Client: The target is bacterial PqqD, the pyrroloquinoline quinone biosynthesis peptide chaperone.

Target sequence: MSTIENHARPRLVRGVRLRWDDLRKLHWLLIPEGALQLNSTAAAILALCNGERTLNAIAAELQKQYQGENVVEDVRHLLSRISKRGLLIVEGIEPEPLPPTEKSNFSSGADLN

Starting minibinder: SEDELDSADVYLPRRKLRRVARAVLREYRRRVREEGMSPREARRDLEREHAAIYFAFLEMYEQ

Folding the sequences together gives this model.
């Protein structure tokens, strides 16, 4: 729905769980509708989404462990996608899914980095 | 370099999760009841063979 602000403290909704799949070497986000496949970066981000860290703090923590540029924007892009699925609680943002009339879930559309 | 975060929304749908989880549970019960494995050992082995998500699914959604 709306852009997640840098001072927001995102939290995964109740009833979801991160799991490592050693057989397939990938991460899953277990949700009521099934399981969403995650890469390592996405799993690391969501593991920090417990309502205690701002988006900036999540990015700062990831910057310690991962090398790269635009970590804040990568975190924002992932969290926006998770939020659009109704899996994220962010203070001051409605948690319900919105109609797909919004165009701002990723600015590049084709470039998701 | 950044990993892709939008790899085609690879889902394992709930019906498929449930079907496989129930099969894993059936095999777990067989190993415990018929082969005499401890519950802990049987679960550990099946999580390695089929992944931990199936027992997690049963615990969270299929009481």
């Amino acid at each position: 729905m709306s852009t997640i602000e840098n001072h927001a403290r995102p939290r995964l909704v109740r009833g979801v769980r991160l799991r490592w799949d050693d057989l397939r070497k990938l991460h899953w986000l277990l949700i009521p509708e099934g399981a969403l496949q995650l890469n390592s970066t996405a799993a690391a981000i969501l593991a920090l989404c417990n309502g205690e860290r701002t988006l900036n703090a999540i990015a700062a923590e990831l910057q310690k462990q991962y090398q790269g540029e635009n970590v804040v924007e990568d975190v924002r892009h992932l969290l926006s996608r998770i939020s659009k699925r109704g899996l994220l609680i962010v203070e001051g943002i409605e948690p319900e899914p919105l109609p797909p009339t919004e165009k701002s879930n990723f600015s590049s559309g084709a470039d998701l980095n | 370099s950044e990993d892709e975060l939008d790899s085609a929304d690879v889902y394992l749908p709930r019906r498929k999760l449930r079907r496989v989880a129930r099969a894993v549970l059936r095999e777990y019960r067989r190993r415990v009841r018929e082969e005499g494995m401890s519950p802990r050992e049987a679960r550990r082995d099946l999580e390695r063979e089929h992944a931990a998500i199936y027992f997690a699914f049963l615990e969270m959604y299929e009481q």

Consultant: All structures and binding outcomes here are computed predictions, not experimental measurements.

Client: The first step is p.Asp6Trp. Asp6, in a binder loop, forms a salt bridge with target Arg81. Does predicted binding improve?

Consultant: No, it is on a par, so the starting design remains the current lead. Trp6 lies against target Leu38, Arg81 and Ile82, but the binder shifts and its Asp9 loses its salt bridges. The new packing may merely offset the lost charge pairs.

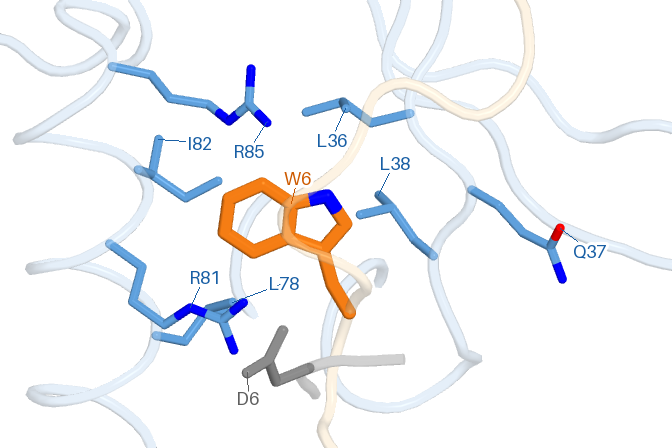
The p.Asp6Trp substitution, old side chain gray and new orange, with target residues including Leu38, Arg81 and Ile82 in blue. Each close-up shows one of several predicted models, with close polar atoms joined by dashes; the text goes by what most predictions agree on, which may be fewer bonds.

Client: Binder Leu5 touches target Leu78 and makes a backbone hydrogen bond to Arg81, while binder Phe57 meets target Leu30. Does p.Leu5Ile + p.Phe57Arg enhance modelled binding?

Consultant: No, it reduces it, and no reliable placement emerges. A charge beside nonpolar Leu30 could be costly, but either substitution may be responsible.

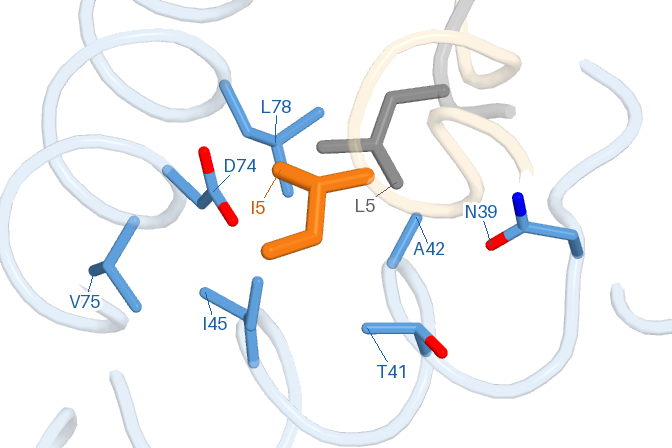
The p.Leu5Ile substitution with target Ala42, Ile45 and Leu78.

Client: Glu59, on the binder's third helix, pairs with target Arg17. With p.Glu59Asp, is binding tightened or loosened?

Consultant: Loosened, by the look of the prediction, and the pose is uncertain. Aspartate keeps the charge but is a carbon shorter, so it may reach Arg17 poorly.

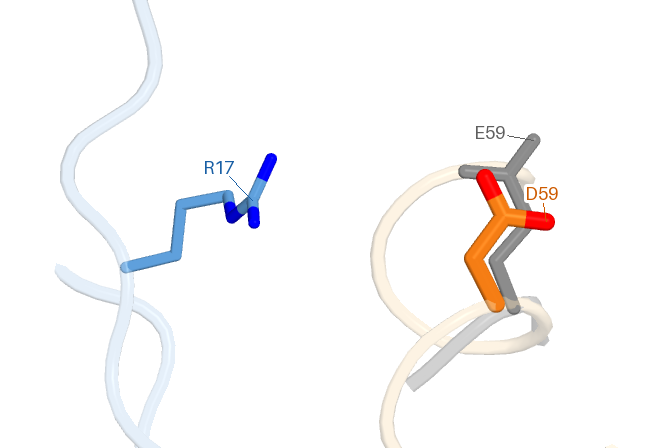
The p.Glu59Asp substitution with target Arg17.

Client: Ala56, on the same helix, rests against target Arg19. Would p.Ala56Gly bind better or worse than the current lead?

Consultant: Worse, as computed, with no dependable pose. Glycine removes the contacting methyl group and probably makes the helix less stable.

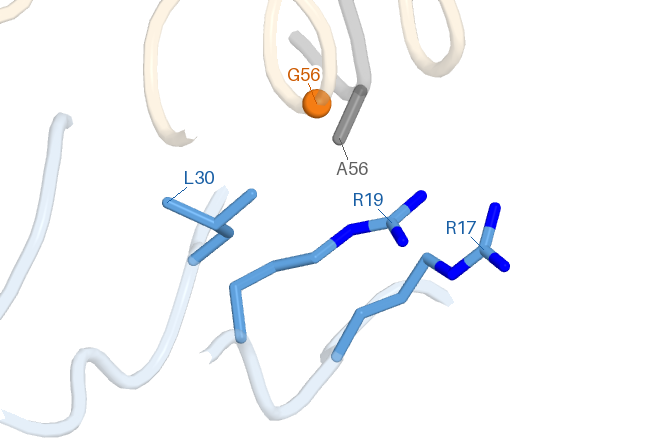
The p.Ala56Gly substitution with target Arg17, Arg19 and Leu30.

Client: Binder Asp6 pairs with target Arg81, and Leu12, in the binder's strand, touches target Trp28 and bonds backbone to backbone with Ala35. Is p.Asp6Trp + p.Leu12His a predicted improvement?

Consultant: No, a setback, and the binder cannot be placed confidently. Since Trp6 alone is neutral, suspicion falls on His12, whose polar ring may suit Trp28 less than leucine does.

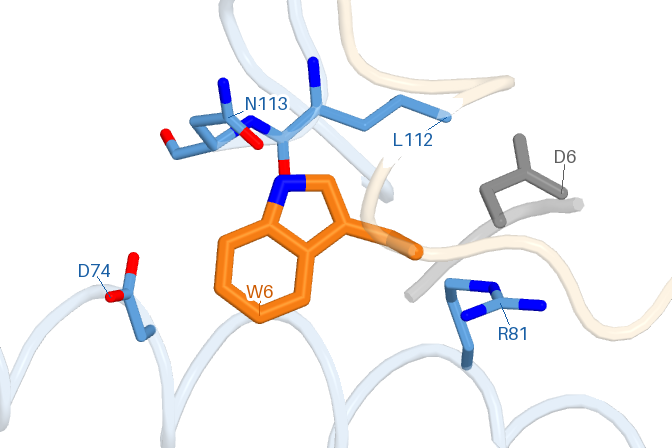
The p.Asp6Trp substitution, overlaid on the earlier pose, with target Asp74 and Arg81.

Client: Binder Glu49 grazes target Leu23, and binder Ile53 sits against target Arg19 and Trp28. With p.Glu49Gly + p.Ile53Leu, does the binder hold on any differently?

Consultant: Yes, it is predicted to lose hold, leaving its contacts unresolved. Glycine could weaken the second helix, or leucine's different branching could fit poorly.

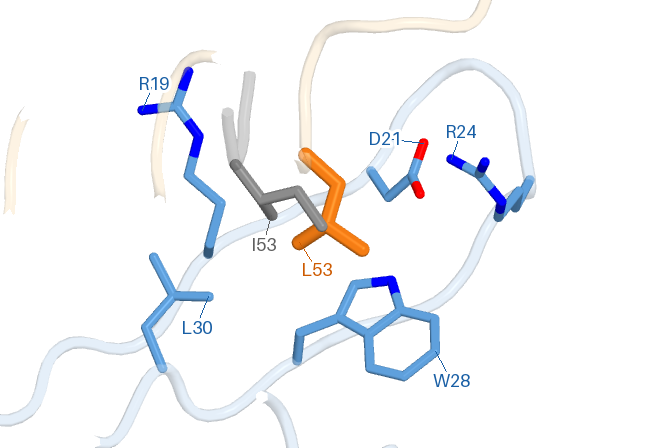
The p.Ile53Leu substitution with target Arg19, Trp28 and Leu30.

Client: Next, p.Leu5Tyr + p.Ile53Trp changes the binder's contacts with target Leu78 and Arg81, and with Arg19 and Trp28, respectively. Does predicted binding improve?

Consultant: No, it declines, with no trustworthy arrangement. Either aromatic ring might crowd a site that suits a smaller side chain.

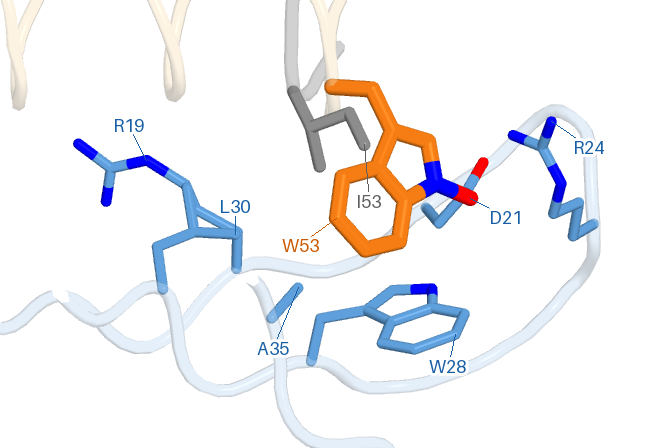
The p.Ile53Trp substitution with target Arg19, Trp28 and Ala35.

Client: Binder Glu2 touches Asn113, the target's last residue. Does p.Glu2Pro enhance binding?

Consultant: No, modelled binding is essentially unaltered, and the starting design still leads. Pro2 has no lasting target contact, suggesting that this meeting of chain ends matters little.

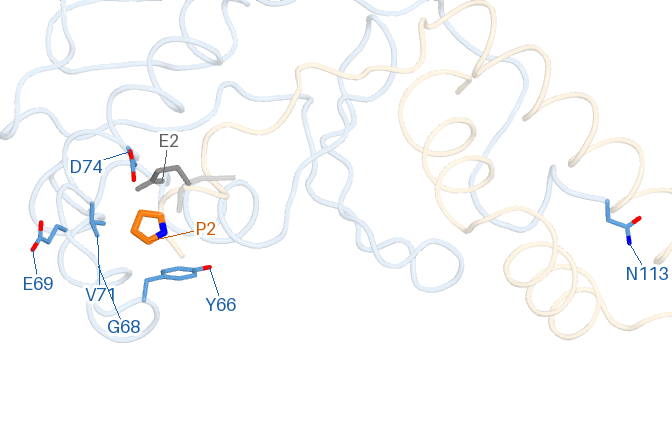
The p.Glu2Pro substitution with target Tyr66, Asp74 and Asn113.

Client: Back to binder Asp6 and its salt bridge with target Arg81. With p.Asp6Pro, is binding tightened or loosened?

Consultant: Tightened, the prediction suggests, and this becomes the current lead. The pose shifts, and Pro6 nestles among target helix residues Thr41, Ala42, Ile45, Asp74 and Leu78. The neighboring binder backbone gains hydrogen bonds to target Asn39 and Thr41, although salt bridges from binder Asp9 to target Arg85 and binder Glu59 to target Arg17 disappear. Proline's compact ring probably suits this largely nonpolar patch and steadies the loop in a way tryptophan cannot.

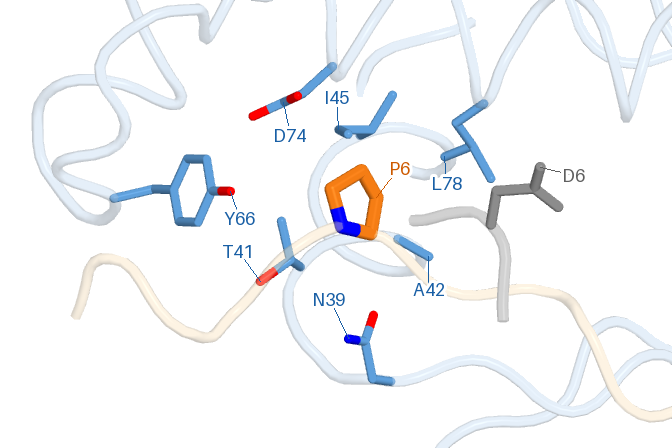
The p.Asp6Pro substitution, old binder overlaid on the variant's pose, with target Thr41, Ala42, Ile45 and Leu78.

Client: Ala51, in a binder loop, only brushes target Asp21 and Arg24. Would p.Ala51Arg bind better or worse than the current lead?

Consultant: Far worse in the prediction, with no reliable pose. Arginine might pair with Asp21, but its bulk and repulsion from Arg24 plausibly outweigh that.

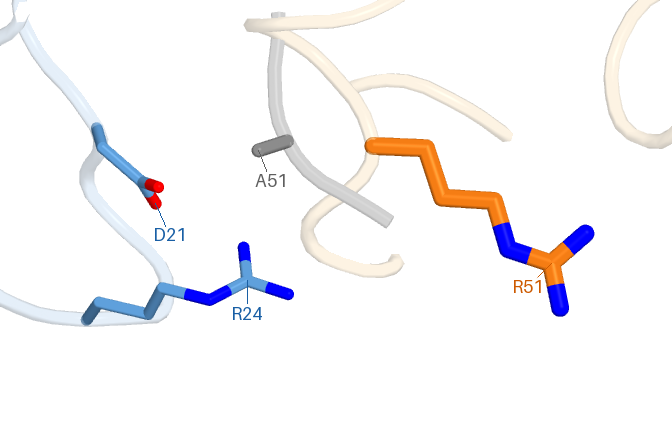
The p.Ala51Arg substitution, overlaid on the earlier pose, with target Asp21 and Arg24.

Client: Binder Arg14 leans on target Glu33 and bonds to the backbones of Pro32 and Glu33. Binder Met60 covers target Gly15, Val16 and Arg17. Is p.Arg14His + p.Met60Gln a predicted improvement?

Consultant: No, a move backward. His14 keeps those contacts, but Gln60 meets target Leu30 instead, and binder Tyr61 loses its hydrogen bonds to target Gly15 and Leu30. New bonds to target Arg24 apparently do not compensate. Polar glutamine may unseat this helix end, though the step does not isolate it.

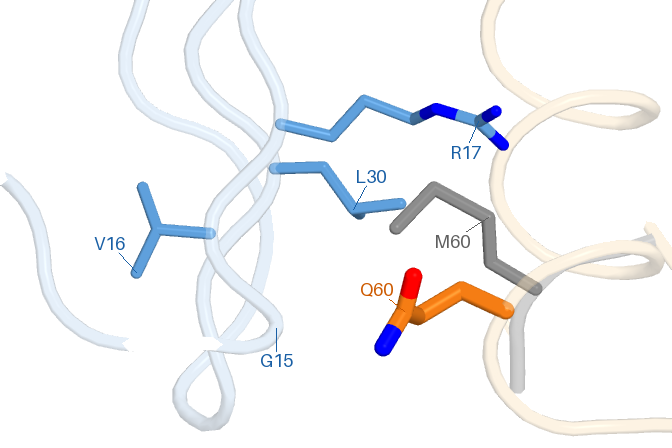
The p.Met60Gln substitution with target Gly15, Val16, Arg17 and Leu30.

Client: Binder Phe57 now only skims target Leu30. If we swap in p.Phe57Trp, does the hold change?

Consultant: Yes, the binder is expected to hold on better, and Trp57 joins Pro6 in the current lead. It hydrogen-bonds to the target backbone at Ile31 and Gly34, probably benefiting from a ring NH that phenylalanine lacks. Binder Leu17 also gains contact with target Ala35, while binder Arg14 loses its bond to target Pro32.

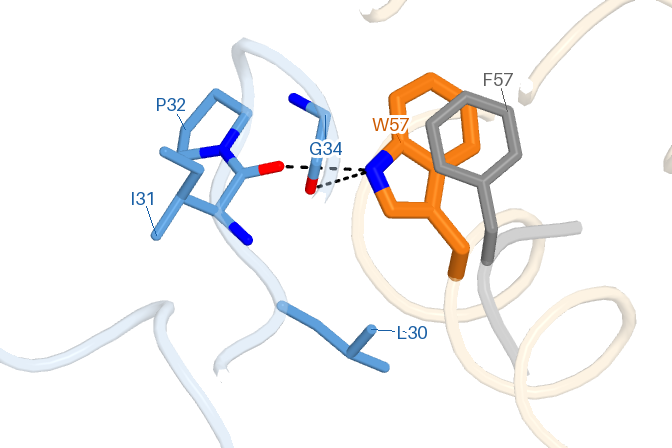
The p.Phe57Trp substitution with target Leu30, Ile31 and Gly34.

Client: Binder Tyr11 touches target Glu33 and bonds to its backbone, while binder Leu17 covers target Gly34 and Ala35. Does p.Tyr11Trp + p.Leu17Gln enhance binding?

Consultant: No, it sharply reduces predicted binding, and no convincing pose remains. Losing tyrosine's hydroxyl, enlarging the ring or making a nonpolar contact polar could each contribute.

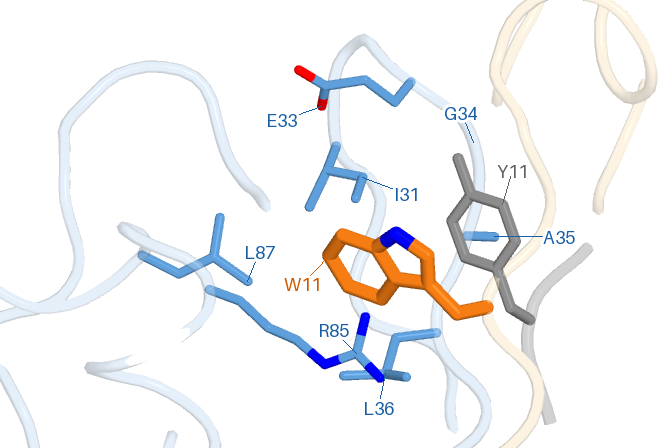
The p.Tyr11Trp substitution with target Glu33, Gly34 and Leu36.

Client: Binder Glu2 now has no steady partner, and binder Ala51 lightly touches target Asp21, Leu23 and Arg24. With p.Glu2Asp + p.Ala51Gly, is binding tightened or loosened?

Consultant: Tightened, as modelled, and both substitutions enter the current lead. The contacts are essentially unchanged and do not explain the gain. Glycine may ease a turn that has little room for arginine, but neither substitution can be credited alone.

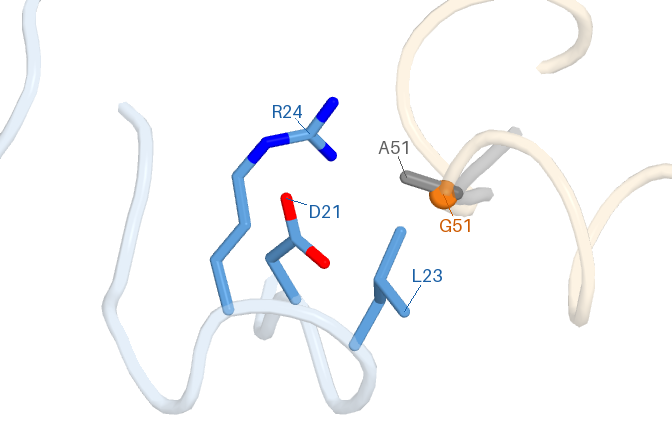
The p.Ala51Gly substitution, old binder overlaid on the variant's pose, with target Asp21, Leu23 and Arg24.

Client: Binder Trp57 rests on target Leu30 and bonds to Ile31 and Gly34. Would p.Trp57Leu bind better or worse?

Consultant: Much worse than the current lead, by prediction. Leu57 still meets Leu30 but loses the hydrogen bonds, and binder Tyr61 loses its own to target Gly15 and Leu30. Nonpolar contact alone seems insufficient to seat this helix well.

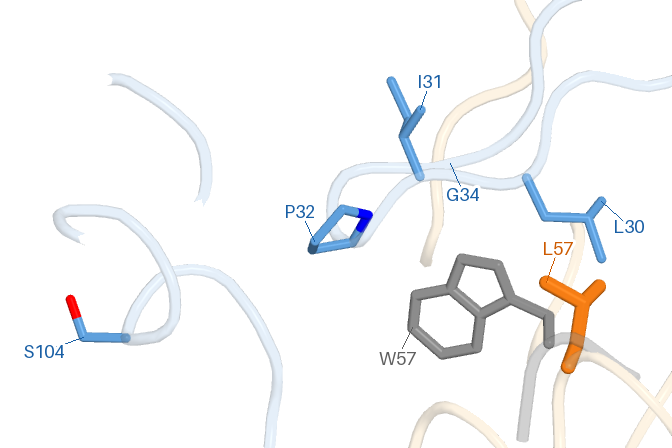
The p.Trp57Leu substitution with target Leu30, Ile31 and Gly34.

Client: Arg48, on the binder's second helix, scarcely reaches target Leu23. Is p.Arg48Met a predicted improvement?

Consultant: No, roughly equal, so Arg48 stays. Met48 makes the same glancing contact, suggesting that charge matters little at this edge.

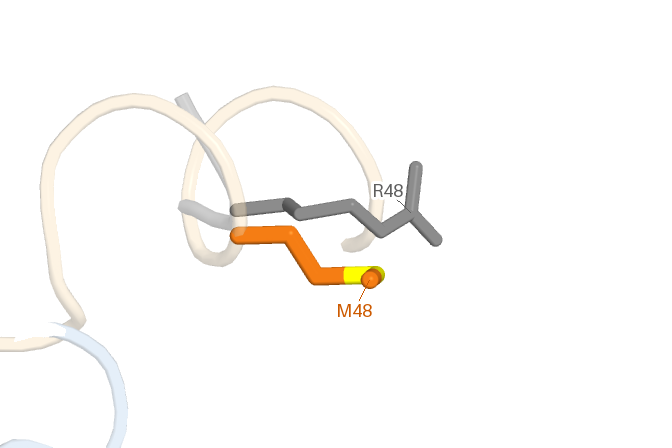
The p.Arg48Met substitution, with no target residue near enough to draw.

Client: Binder Arg14 lies against target Glu33, their backbones hydrogen-bonded. With p.Arg14Phe, does the binder hold on differently?

Consultant: Yes, its predicted hold is far weaker. Phe14 keeps both interactions, so the contacts offer no explanation. Arginine's positive charge near acidic Glu33 may matter, which would also fit the decline of the His14 variant.

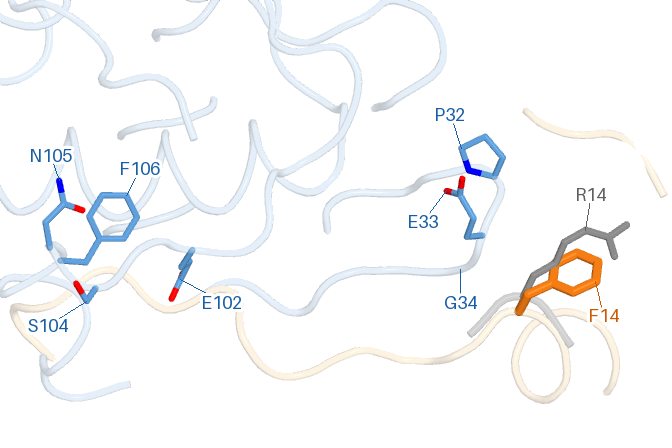
The p.Arg14Phe substitution with target Pro32, Glu33 and Glu102.

Client: Binder Ala8 touches target Leu36. Binder Tyr11 contacts target Glu33 and Leu36 and bonds to the Glu33 backbone. Does p.Ala8Asp + p.Tyr11Phe improve predicted binding?

Consultant: No, it is about level, and neither is kept. In a shifted pose, Asp8 just reaches target Arg81, while Phe11 loses the hydrogen bond but spreads across target Ile31 and Glu33 through Leu36. Binder Pro6 loses some packing, so gains and losses may cancel.

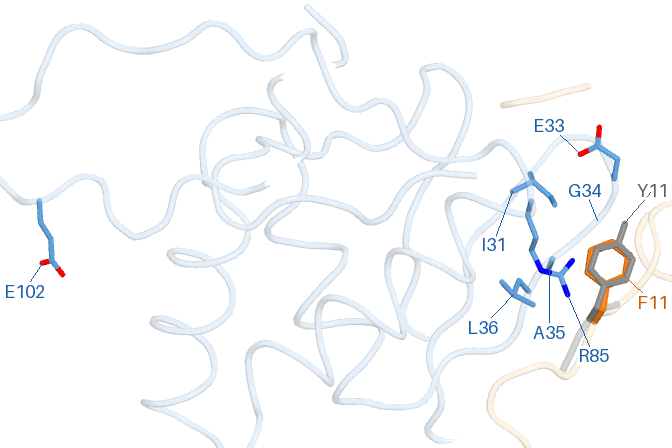
The p.Tyr11Phe substitution with target Ile31, Glu33 and Leu36.

Client: Binder Tyr11 bonds to target Glu33, and binder Trp57 to target Ile31 and Gly34. Does p.Tyr11Phe + p.Trp57Tyr enhance binding?

Consultant: No, it greatly reduces computed binding. The pose shifts and Phe11 packs as in the previous step, but Tyr57 only grazes target Leu30, without tryptophan's hydrogen bonds. That loss is the likelier cause, since Phe11 is tolerated alongside Asp8.

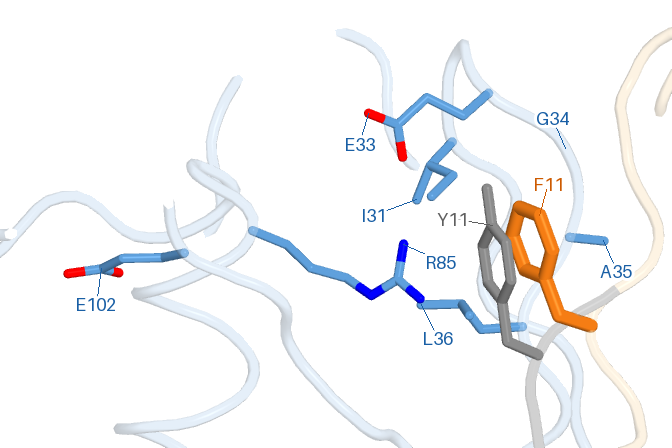
The p.Tyr11Phe substitution with target Glu33, Gly34 and Ala35.

Client: Which design comes out best overall?

Consultant: The one carrying p.Glu2Asp + p.Asp6Pro + p.Ala51Gly + p.Phe57Trp. It is predicted to bind far better than the start, with a confidently modelled interface.

Final sequence: SDDELPSADVYLPRRKLRRVARAVLREYRRRVREEGMSPREARRDLEREHGAIYFAWLEMYEQ

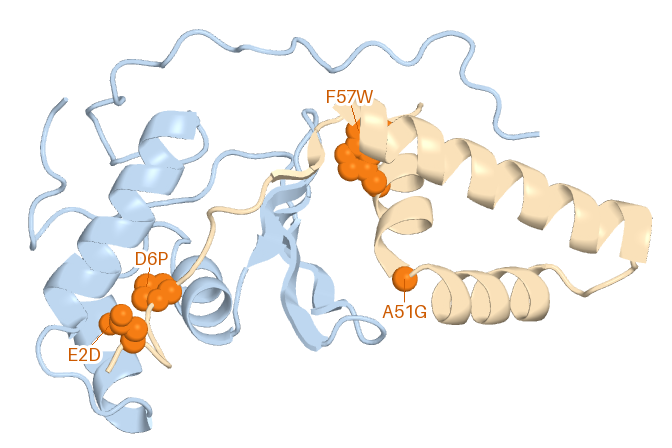
The final complex, target pale blue and binder pale orange, with side chains that differ from the start as orange spheres.

Client: What does this target want from a binder?

Consultant: The predictions favor compact proline at binder position 6 against the target's helices, followed by backbone pairing from binder Ser7, Val10, Leu12 and Arg14 to target Asn39, Gln37, Ala35 and Glu33. They favor keeping arginine at 14 and probably leucine at 12 and 17, with tyrosine or perhaps phenylalanine at 11.

On the binder's third helix, they favor Trp57 and Tyr61, rings that both pack and hydrogen-bond to the target backbone, supported by nonpolar Ile53, Ala56 and Met60. Binder position 51 seems best kept small, while 2 and 48 look tolerant. They argue against phenylalanine at 14, arginine at 51, glycine at 56, aspartate at 59 in the starting pose, and giving up tryptophan at 57.